# Fitting a nanobody around a helical tryptophan

Let me begin with a tryptophan. It sat on one of the target's helices, in a site that mixed methionines and phenylalanines with arginines and acidic residues. The target was an MgsA AAA+ ATPase C-terminal domain-containing protein from Biomphalaria glabrata, and the binder was a nanobody.

The target sequence was: MRGSDASAALYWMTRMLEGGENPLFIARRLVIFASEDIGLADPAALNLAVATHQACQFIGMPECNLNLAHCVIYLARAPKSTEVLQALQAARKCVQSHQGALPPVPLHLRNAPNKFLKNLGNDLL

The starting nanobody was: QVQLQESGGGLVQAGGSLRLSCAASGRSISNYDMAWFRQTPGKEREFVAAISPSGGATLYADSVKGRLTISRGNAKNTVSLQMNVLKPDDTAVYYCAALILLLSARFGYWGQGTQVTVSS

The two are predicted to dock like this:
């Protein structure tokens, strides 16, 4: 279904590497893509992307090009969702639109911190 | 979040030239593949050209090779498309996009488009 997307991405990755792009920079971009464009639609994507970055550091070029290709194919074929990105953007807008003091901690959390902080303060003194 | 604004479209005679510009705001585009796509009514969006974050690699659709040139100015946070020897078939709305490895064409950051019309 998304075979053409994977092929195009591999071709472009190859062009980038031939053009002198740093493989660790490419791997960094894959980590970002795994959260922004895949997110919760495939939770394994972020783990693979991070493992790919680590593999590139351990092995280096030219051998790490296979680790990169593996990750690119997986991410290209994975189901996509921007839900995490959209939720983060909405949260930022909420904080920014409040323009002053942030809202107080919800009531059910206020009591828990107070009890915890009192106990901690007594022990430290 | 990247916000993209295209400009430079317009009406031109066949054989003429235009230069499209895409200004980015909100974040630097230095970490994105930048691309141009185009769309005519009733058709799907068509890839035109792409440039890597460093500018070290470019890619062109076969239909535009040798006539169009993509470039980027990361310090100015812009990407450009120089369009030469324009044909009536190049008539379309042209969209600037910020993508990762061209994987995010549906979910990348997109401009609103600029109309290019090539008359015979």
């Amino acid at each position: 279904m998304r075979g053409s997307d994977a092929s195009a991405a591999l071709y472009w990755m190859t062009r980038m590497l031939e053009g002198g792009e740093n493989p660790l920079f490419i791997a960094r971009r894959l980590v970002i893509f795994a959260s922004e464009d895949i997110g919760l639609a495939d939770p394994a994507a972020l783990n693979l992307a991070v493992a790919t970055h680590q593999a590139c550091q351990f092995i280096g070029m030219p051998e790490c090009n296979l680790n990169l290709a593996h990750c690119v194919i997986y991410l290209a074929r994975a189901p996509k969702s921007t839900e995490v990105l959209q939720a983060l953007q909405a949260a930022r807008k909420c904080v920014q639109s409040h323009q002053g003091a942030l809202p107080p901690v919800p009531l059910h959390l206020r009591n828990a911190p107070n009890k915890f902080l009192k106990n901690l303060g007594n022990d430290l003194l | 979040q990247v916000q993209l604004q295209e400009s430079g479209g317009g009406l031109v005679q066949a054989g003429g030239s235009l230069r499209l510009s895409c200004a980015a705001s909100g974040r630097s585009i230095s970490n994105y593949d930048m691309a141009w796509f185009r769309q005519t009514p009733g058709k799907e969006r068509e890839f035109v050209a792409a440039i890597s974050p460093s500018g070290g690699a470019t890619l062109y659709a076969d239909s535009v090779k040798g006539r169009l040139t993509i470039s980027r100015g990361n310090a100015k946070n812009t990407v450009s498309l120089q369009m030469n020897v324009l044909k009536p078939d190049d008539t379309a709305v042209y969209y600037c996009a910020a993508l990762i490895l061209l994987l995010s064409a549906r979910f990348g950051y997109w401009g609103q488009g600029t109309q290019v019309t090539v008359s015979s």

Numbering runs sequentially along each chain, without an antibody scheme. Every structure here was computed, and every binding verdict came from those models rather than from measurement.

That tryptophan was Trp12, and the nanobody's Asp33, Leu59 and Leu102 were among its partners. Each candidate was made from the incumbent, the best design up to that point, and compared with it.

## Gly54 and Gly57

When glycine was put in place of both Ser54 and Ala57, predicted binding weakened. In CDR2, Ser54 had hydrogen-bonded to target Glu21, while Ala57 lay against target Trp12 and Arg15. No reliable pose emerged, perhaps because the glycines removed side chains and loosened the loop.

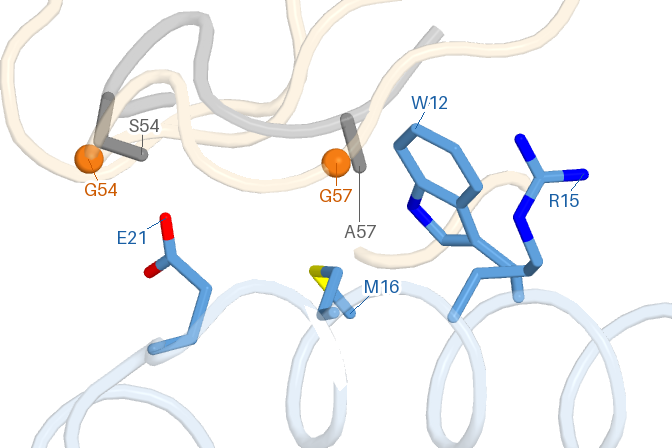
Glycine in place of Ser54 and Ala57 near target Trp12, Arg15, Met16 and Glu21, with old side chains gray, new ones orange and target residues blue. Throughout, dashed lines are the polar contacts of just the one model drawn; some don't hold up in repeat predictions, and the text doesn't count them.

## Tyr33 and Ile57

Next came tyrosine in place of Asp33 and isoleucine in place of Ala57. The predicted call was much weaker binding. The model could not place this candidate dependably. Losing the hydrogen bond from CDR1's Asp33 to target Trp12 may have mattered, as may isoleucine's branched shape.

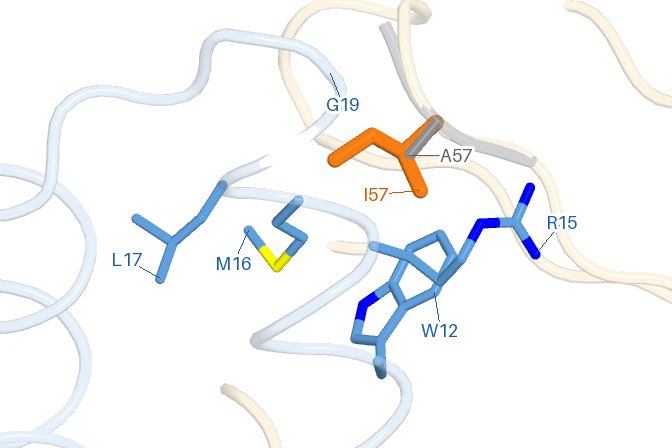
Isoleucine in place of Ala57, laid onto the earlier pose near target Trp12, Arg15 and Met16.

## Leu54 and Ile109

When leucine in place of Ser54 and isoleucine in place of Tyr109 entered the incumbent, predicted binding held steady. Leu54 rested on target Glu21 and hydrogen-bonded through the backbone, so serine's hydroxyl seemed dispensable. In CDR3, Ile109 gave up only a glancing contact with target Glu36 and Leu85.

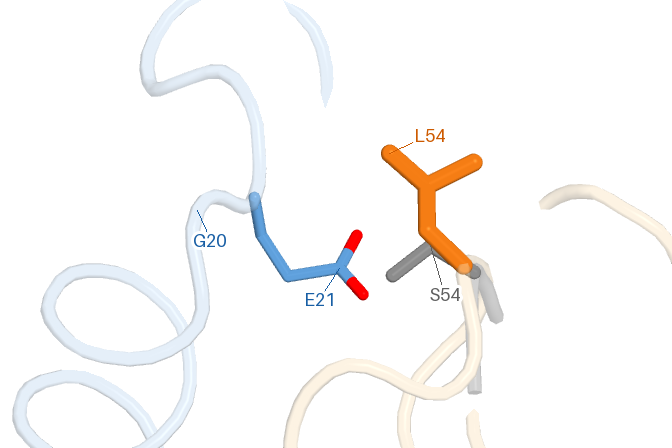
Leucine in place of Ser54 beside target Gly20 and Glu21.

## Met102 and Thr104

With methionine in place of Leu102 and threonine in place of Ser104, the candidate appeared to match the incumbent in modelled binding. Met102 kept CDR3's nonpolar contact with target Trp12. Thr104 traded a hydrogen bond to target Asp37 for contact with target Phe33, plausibly an even exchange. The starting design remained the incumbent.

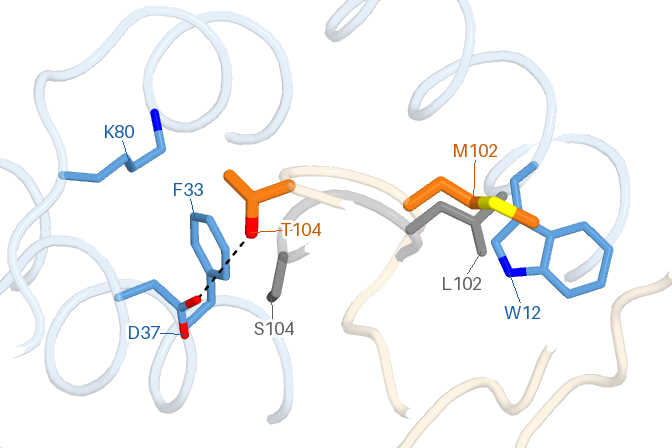
Methionine in place of Leu102 and threonine in place of Ser104, with target Trp12, Phe33 and Asp37.

## Gln57 and Met109

The candidate with glutamine in place of Ala57 and methionine in place of Tyr109, modelled with the target, was seemingly a stronger binder. Glutamine kept alanine's contacts, reached target Met16 and offered its amide for hydrogen bonding to target Arg15. Met109 found no lasting partner, making Gln57 the likelier contributor. Both substitutions were carried forward.

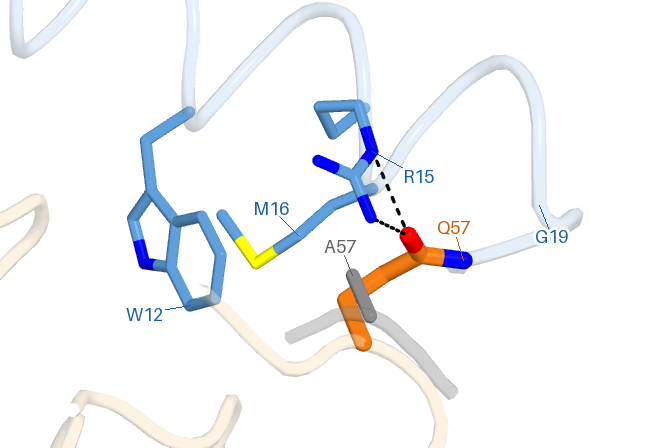
Glutamine in place of Ala57 among target Trp12, Arg15 and Met16.

## Trp100 and Phe101

Tryptophan in place of Ile100, with phenylalanine in place of Leu101, appeared highly beneficial to predicted binding. Both sat in CDR3. Trp100 kept isoleucine's hold on target Arg29, Ile32 and Phe33 and extended to Glu36 and Asp37. Leu101 had touched target Met13, Met16 and Leu30; Phe101 added Ala9, Ile26, Arg29, Phe33 and Val72.

The broad rings probably filled this largely hydrophobic surface more completely, though their shares could not be separated. This candidate became the incumbent.

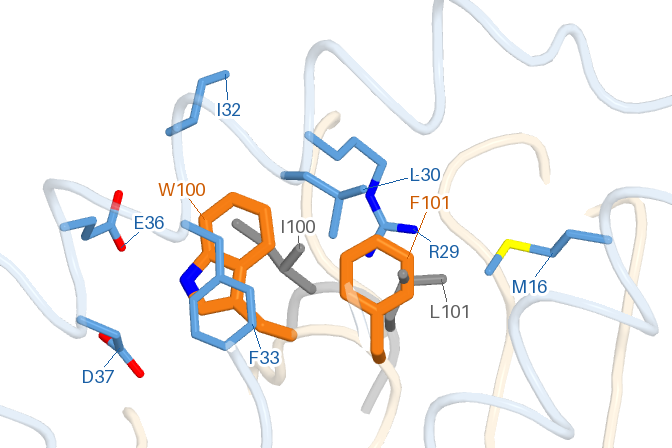
Tryptophan in place of Ile100 and phenylalanine in place of Leu101, with target Met16, Arg29, Leu30, Ile32, Phe33 and Glu36.

## Leu33 and Glu102

When leucine was put in place of Asp33 and glutamate in place of Leu102, expected binding weakened sharply. No trustworthy pose remained. Asp33 had been bonding to target Trp12 and forming a salt bridge with target Arg29, and leucine could do neither. Glutamate, meanwhile, put charge where leucine and methionine had both suited the tryptophan's ring.

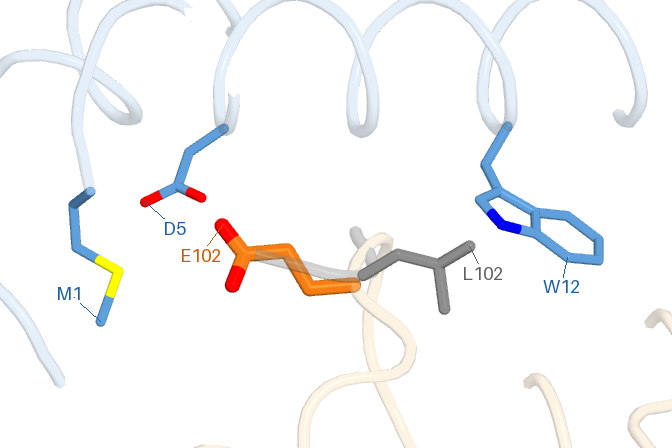
Glutamate in place of Leu102 near target Asp5 and Trp12.

## Glu57 and Arg104

Then came glutamate in place of Gln57 and arginine in place of Ser104. The predicted call was reduced binding. Glu57 gained a salt bridge with target Arg15 but lost the bond to its backbone, presumably for lack of a hydrogen donor. Arg104 merely brushed target Asp37, and the binder's Phe101 lost target Val72. Opposite charges were apparently not enough.

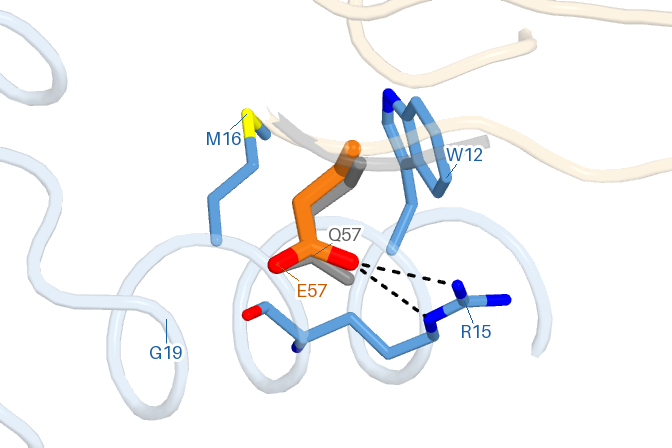
Glutamate in place of Gln57 beside target Trp12, Arg15 and Met16.

## Thr30 and Gly59

When threonine in place of Ser30 and glycine in place of Leu59 entered the incumbent, predicted binding declined. In CDR1, Ser30 had only grazed target Phe25, and Thr30 made no regular contact. The likelier cost lay in CDR2, where glycine left little of leucine's contact with target Trp12.

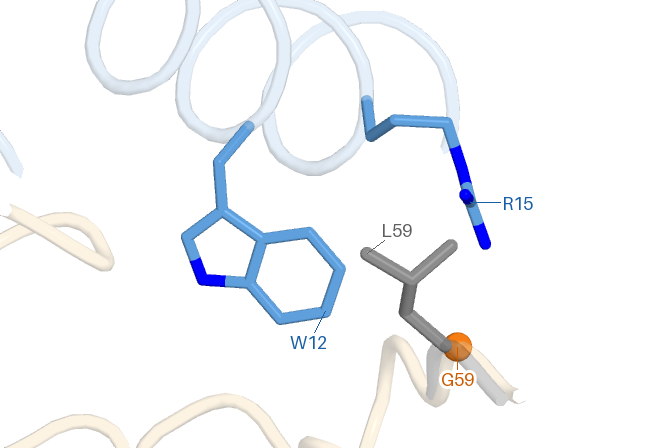
Glycine in place of Leu59 near target Trp12 and Arg15.

## Leu53 and Thr105

With leucine in place of Pro53 and threonine in place of Ala105, the candidate appeared to fall far below the incumbent in modelled binding. Proline had fitted against target Phe25 and Arg29, whereas leucine only skimmed target Met16. Thr105 leaned on target Asp37, but the binder's Tyr32, Gln57 and Trp100 all lost contacts. Proline's rigid ring may have been holding CDR2 in shape.

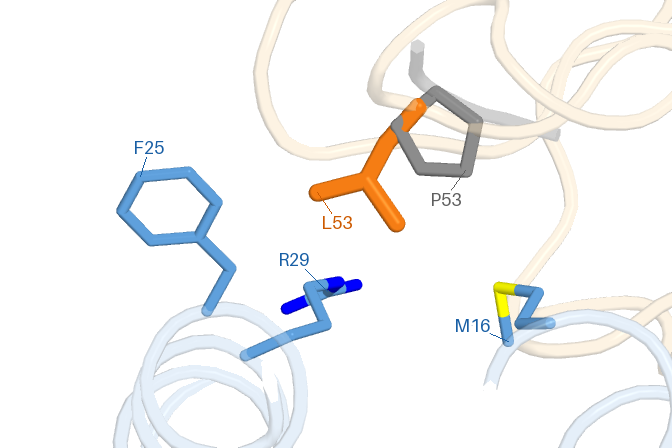
Leucine in place of Pro53 near target Met16, Phe25 and Arg29.

## Leu27 and Gly104

The candidate with leucine in place of Arg27 and glycine in place of Ser104, modelled with the target, was seemingly a much weaker binder. Its pose was unresolved. Leucine could not reproduce Arg27's salt bridge from CDR1 to target Glu36. Ser104 had hardly met the target in this incumbent, although glycine could have unsettled CDR3.

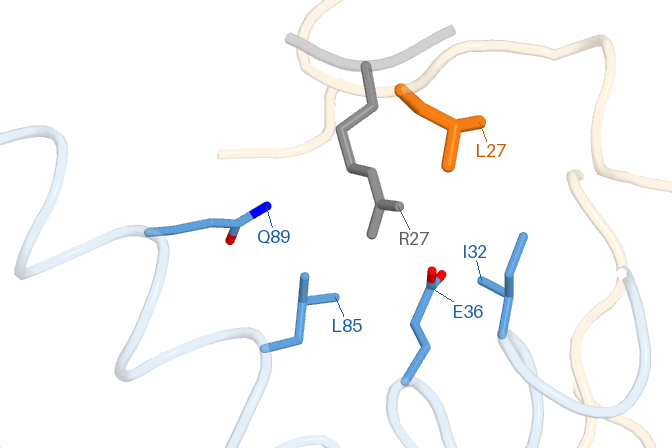
Leucine in place of Arg27, laid onto the earlier pose near target Ile32, Glu36, Leu85 and Gln89.

## Trp33 and Tyr58

Tryptophan in place of Asp33, with tyrosine in place of Thr58, appeared severely detrimental to predicted binding. The pose shifted. Trp33 touched target Trp12 and Met16 but lacked aspartate's hydrogen bond and salt bridge, while position 58 lost its backbone bond to target Arg15. Every candidate replacing Asp33 had fared far worse, though always with a second substitution aboard.

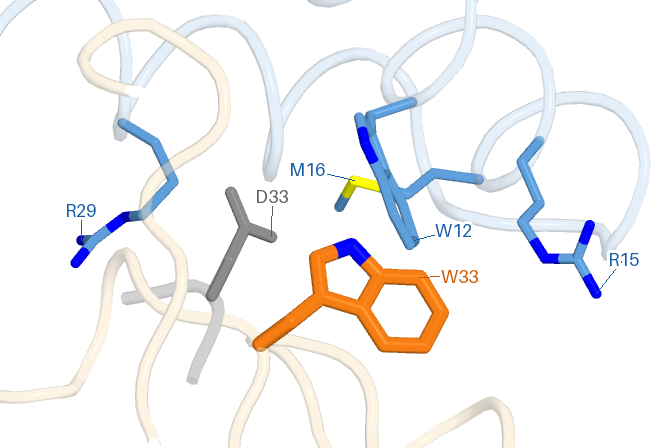
Tryptophan in place of Asp33 among target Trp12, Arg15, Met16 and Arg29.

## Asn30 and Phe103

When asparagine was put in place of Ser30 and phenylalanine in place of Leu103, expected binding weakened. Asn30 had no stable partner. Phe103 kept target Ala9, Phe33 and Ala76 and exchanged Asp5 for Lys80, but the binder's Phe101 lost target Met13 and Val72. The added ring may have crowded its neighbor.

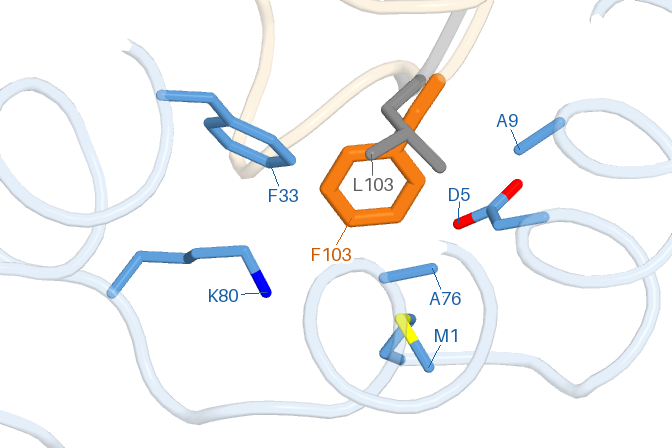
Phenylalanine in place of Leu103 with target Asp5, Ala9, Phe33, Ala76 and Lys80.

## Leu100 and Gly106

Next was leucine in place of Trp100 and glycine in place of Arg106. The predicted call was reduced binding. Of tryptophan's target partners, leucine kept only Phe33, and the binder's Tyr32 lost target Glu36. Position 106 held no steady contact either way, which pointed toward the missing indole as the cause.

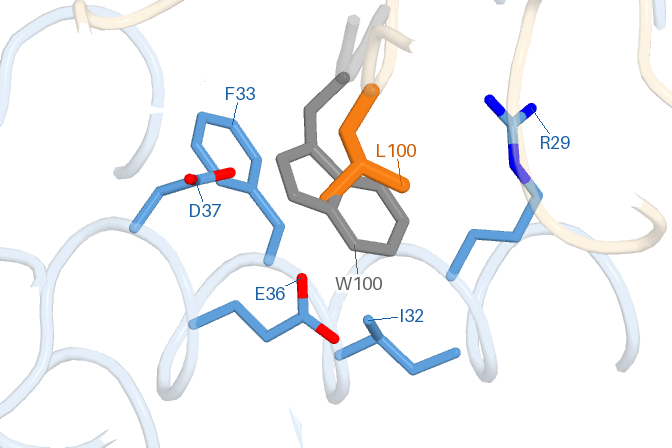
Leucine in place of Trp100 near target Arg29, Ile32, Phe33, Glu36 and Asp37.

## Asp31 and Asp52

When aspartate in place of both Asn31 and Ser52 entered the incumbent, predicted binding improved. In CDR1, Asp31 turned a hydrogen bond with target Arg28 into a salt bridge and kept its backbone bond to target Arg29. The binder's Trp100 lost target Asp37 but gained a hydrogen bond to Glu36.

Asp52 retained serine's contacts with target Trp12 and Met16, yet sat near the like charge of target Glu21. Asp31 therefore seemed the better explanation, although both were kept.

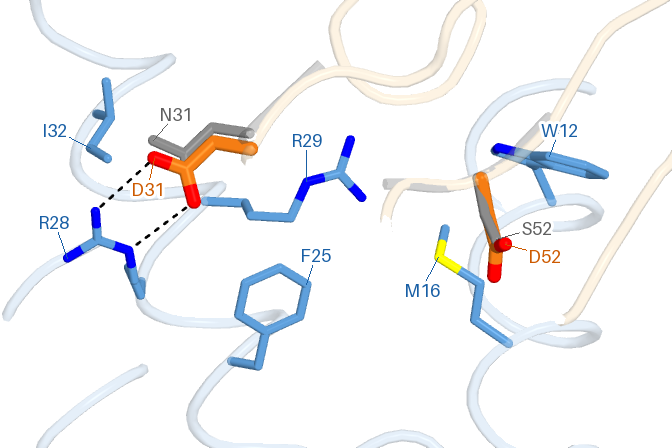
Aspartate in place of Asn31 and Ser52, with target Trp12, Met16, Phe25, Arg28 and Arg29.

## What the target asked for

That candidate was the best overall, with a confidently modelled interface and far better predicted binding than the start. It carried Asp31, Asp52, Gln57, Trp100, Phe101 and Met109.

Its sequence was: QVQLQESGGGLVQAGGSLRLSCAASGRSISDYDMAWFRQTPGKEREFVAAIDPSGGQTLYADSVKGRLTISRGNAKNTVSLQMNVLKPDDTAVYYCAALWFLLSARFGMWGQGTQVTVSS

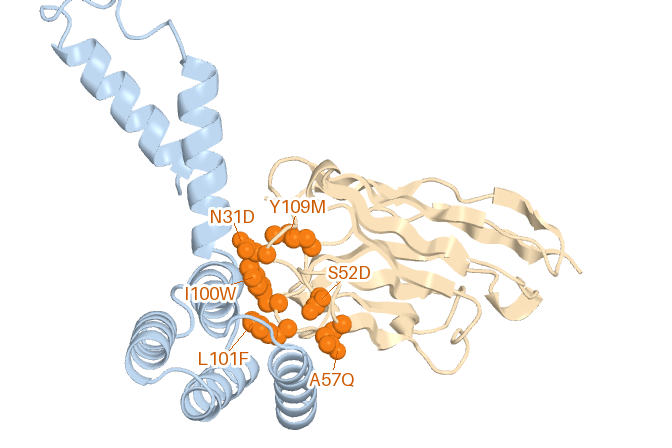
The whole final complex, with the target pale blue, the binder pale orange and side chains that differ from the start as orange spheres.

Remembering that substitutions always came in pairs, what did the predictions favor? They favored large aromatics at binder positions 100 and 101, over the hydrophobic surface around target Leu30 and Phe33, with leucine beside them at 103. Around target Trp12 they favored nonpolar side chains at binder positions 59 and 102 and a hydrogen-bonding aspartate at 33.

They also favored the binder's Asp31 and Asp33 facing target Arg28 and Arg29, its Arg27 facing target Glu36, its neutral Gln57 at target Arg15, and its Pro53 against target Phe25. Binder positions 54 and 109 looked more forgiving. The things to avoid were hydrophobic replacements for Asp33, charge at 102, extra bulk at 103, and glycine where a side chain had covered the target's tryptophan.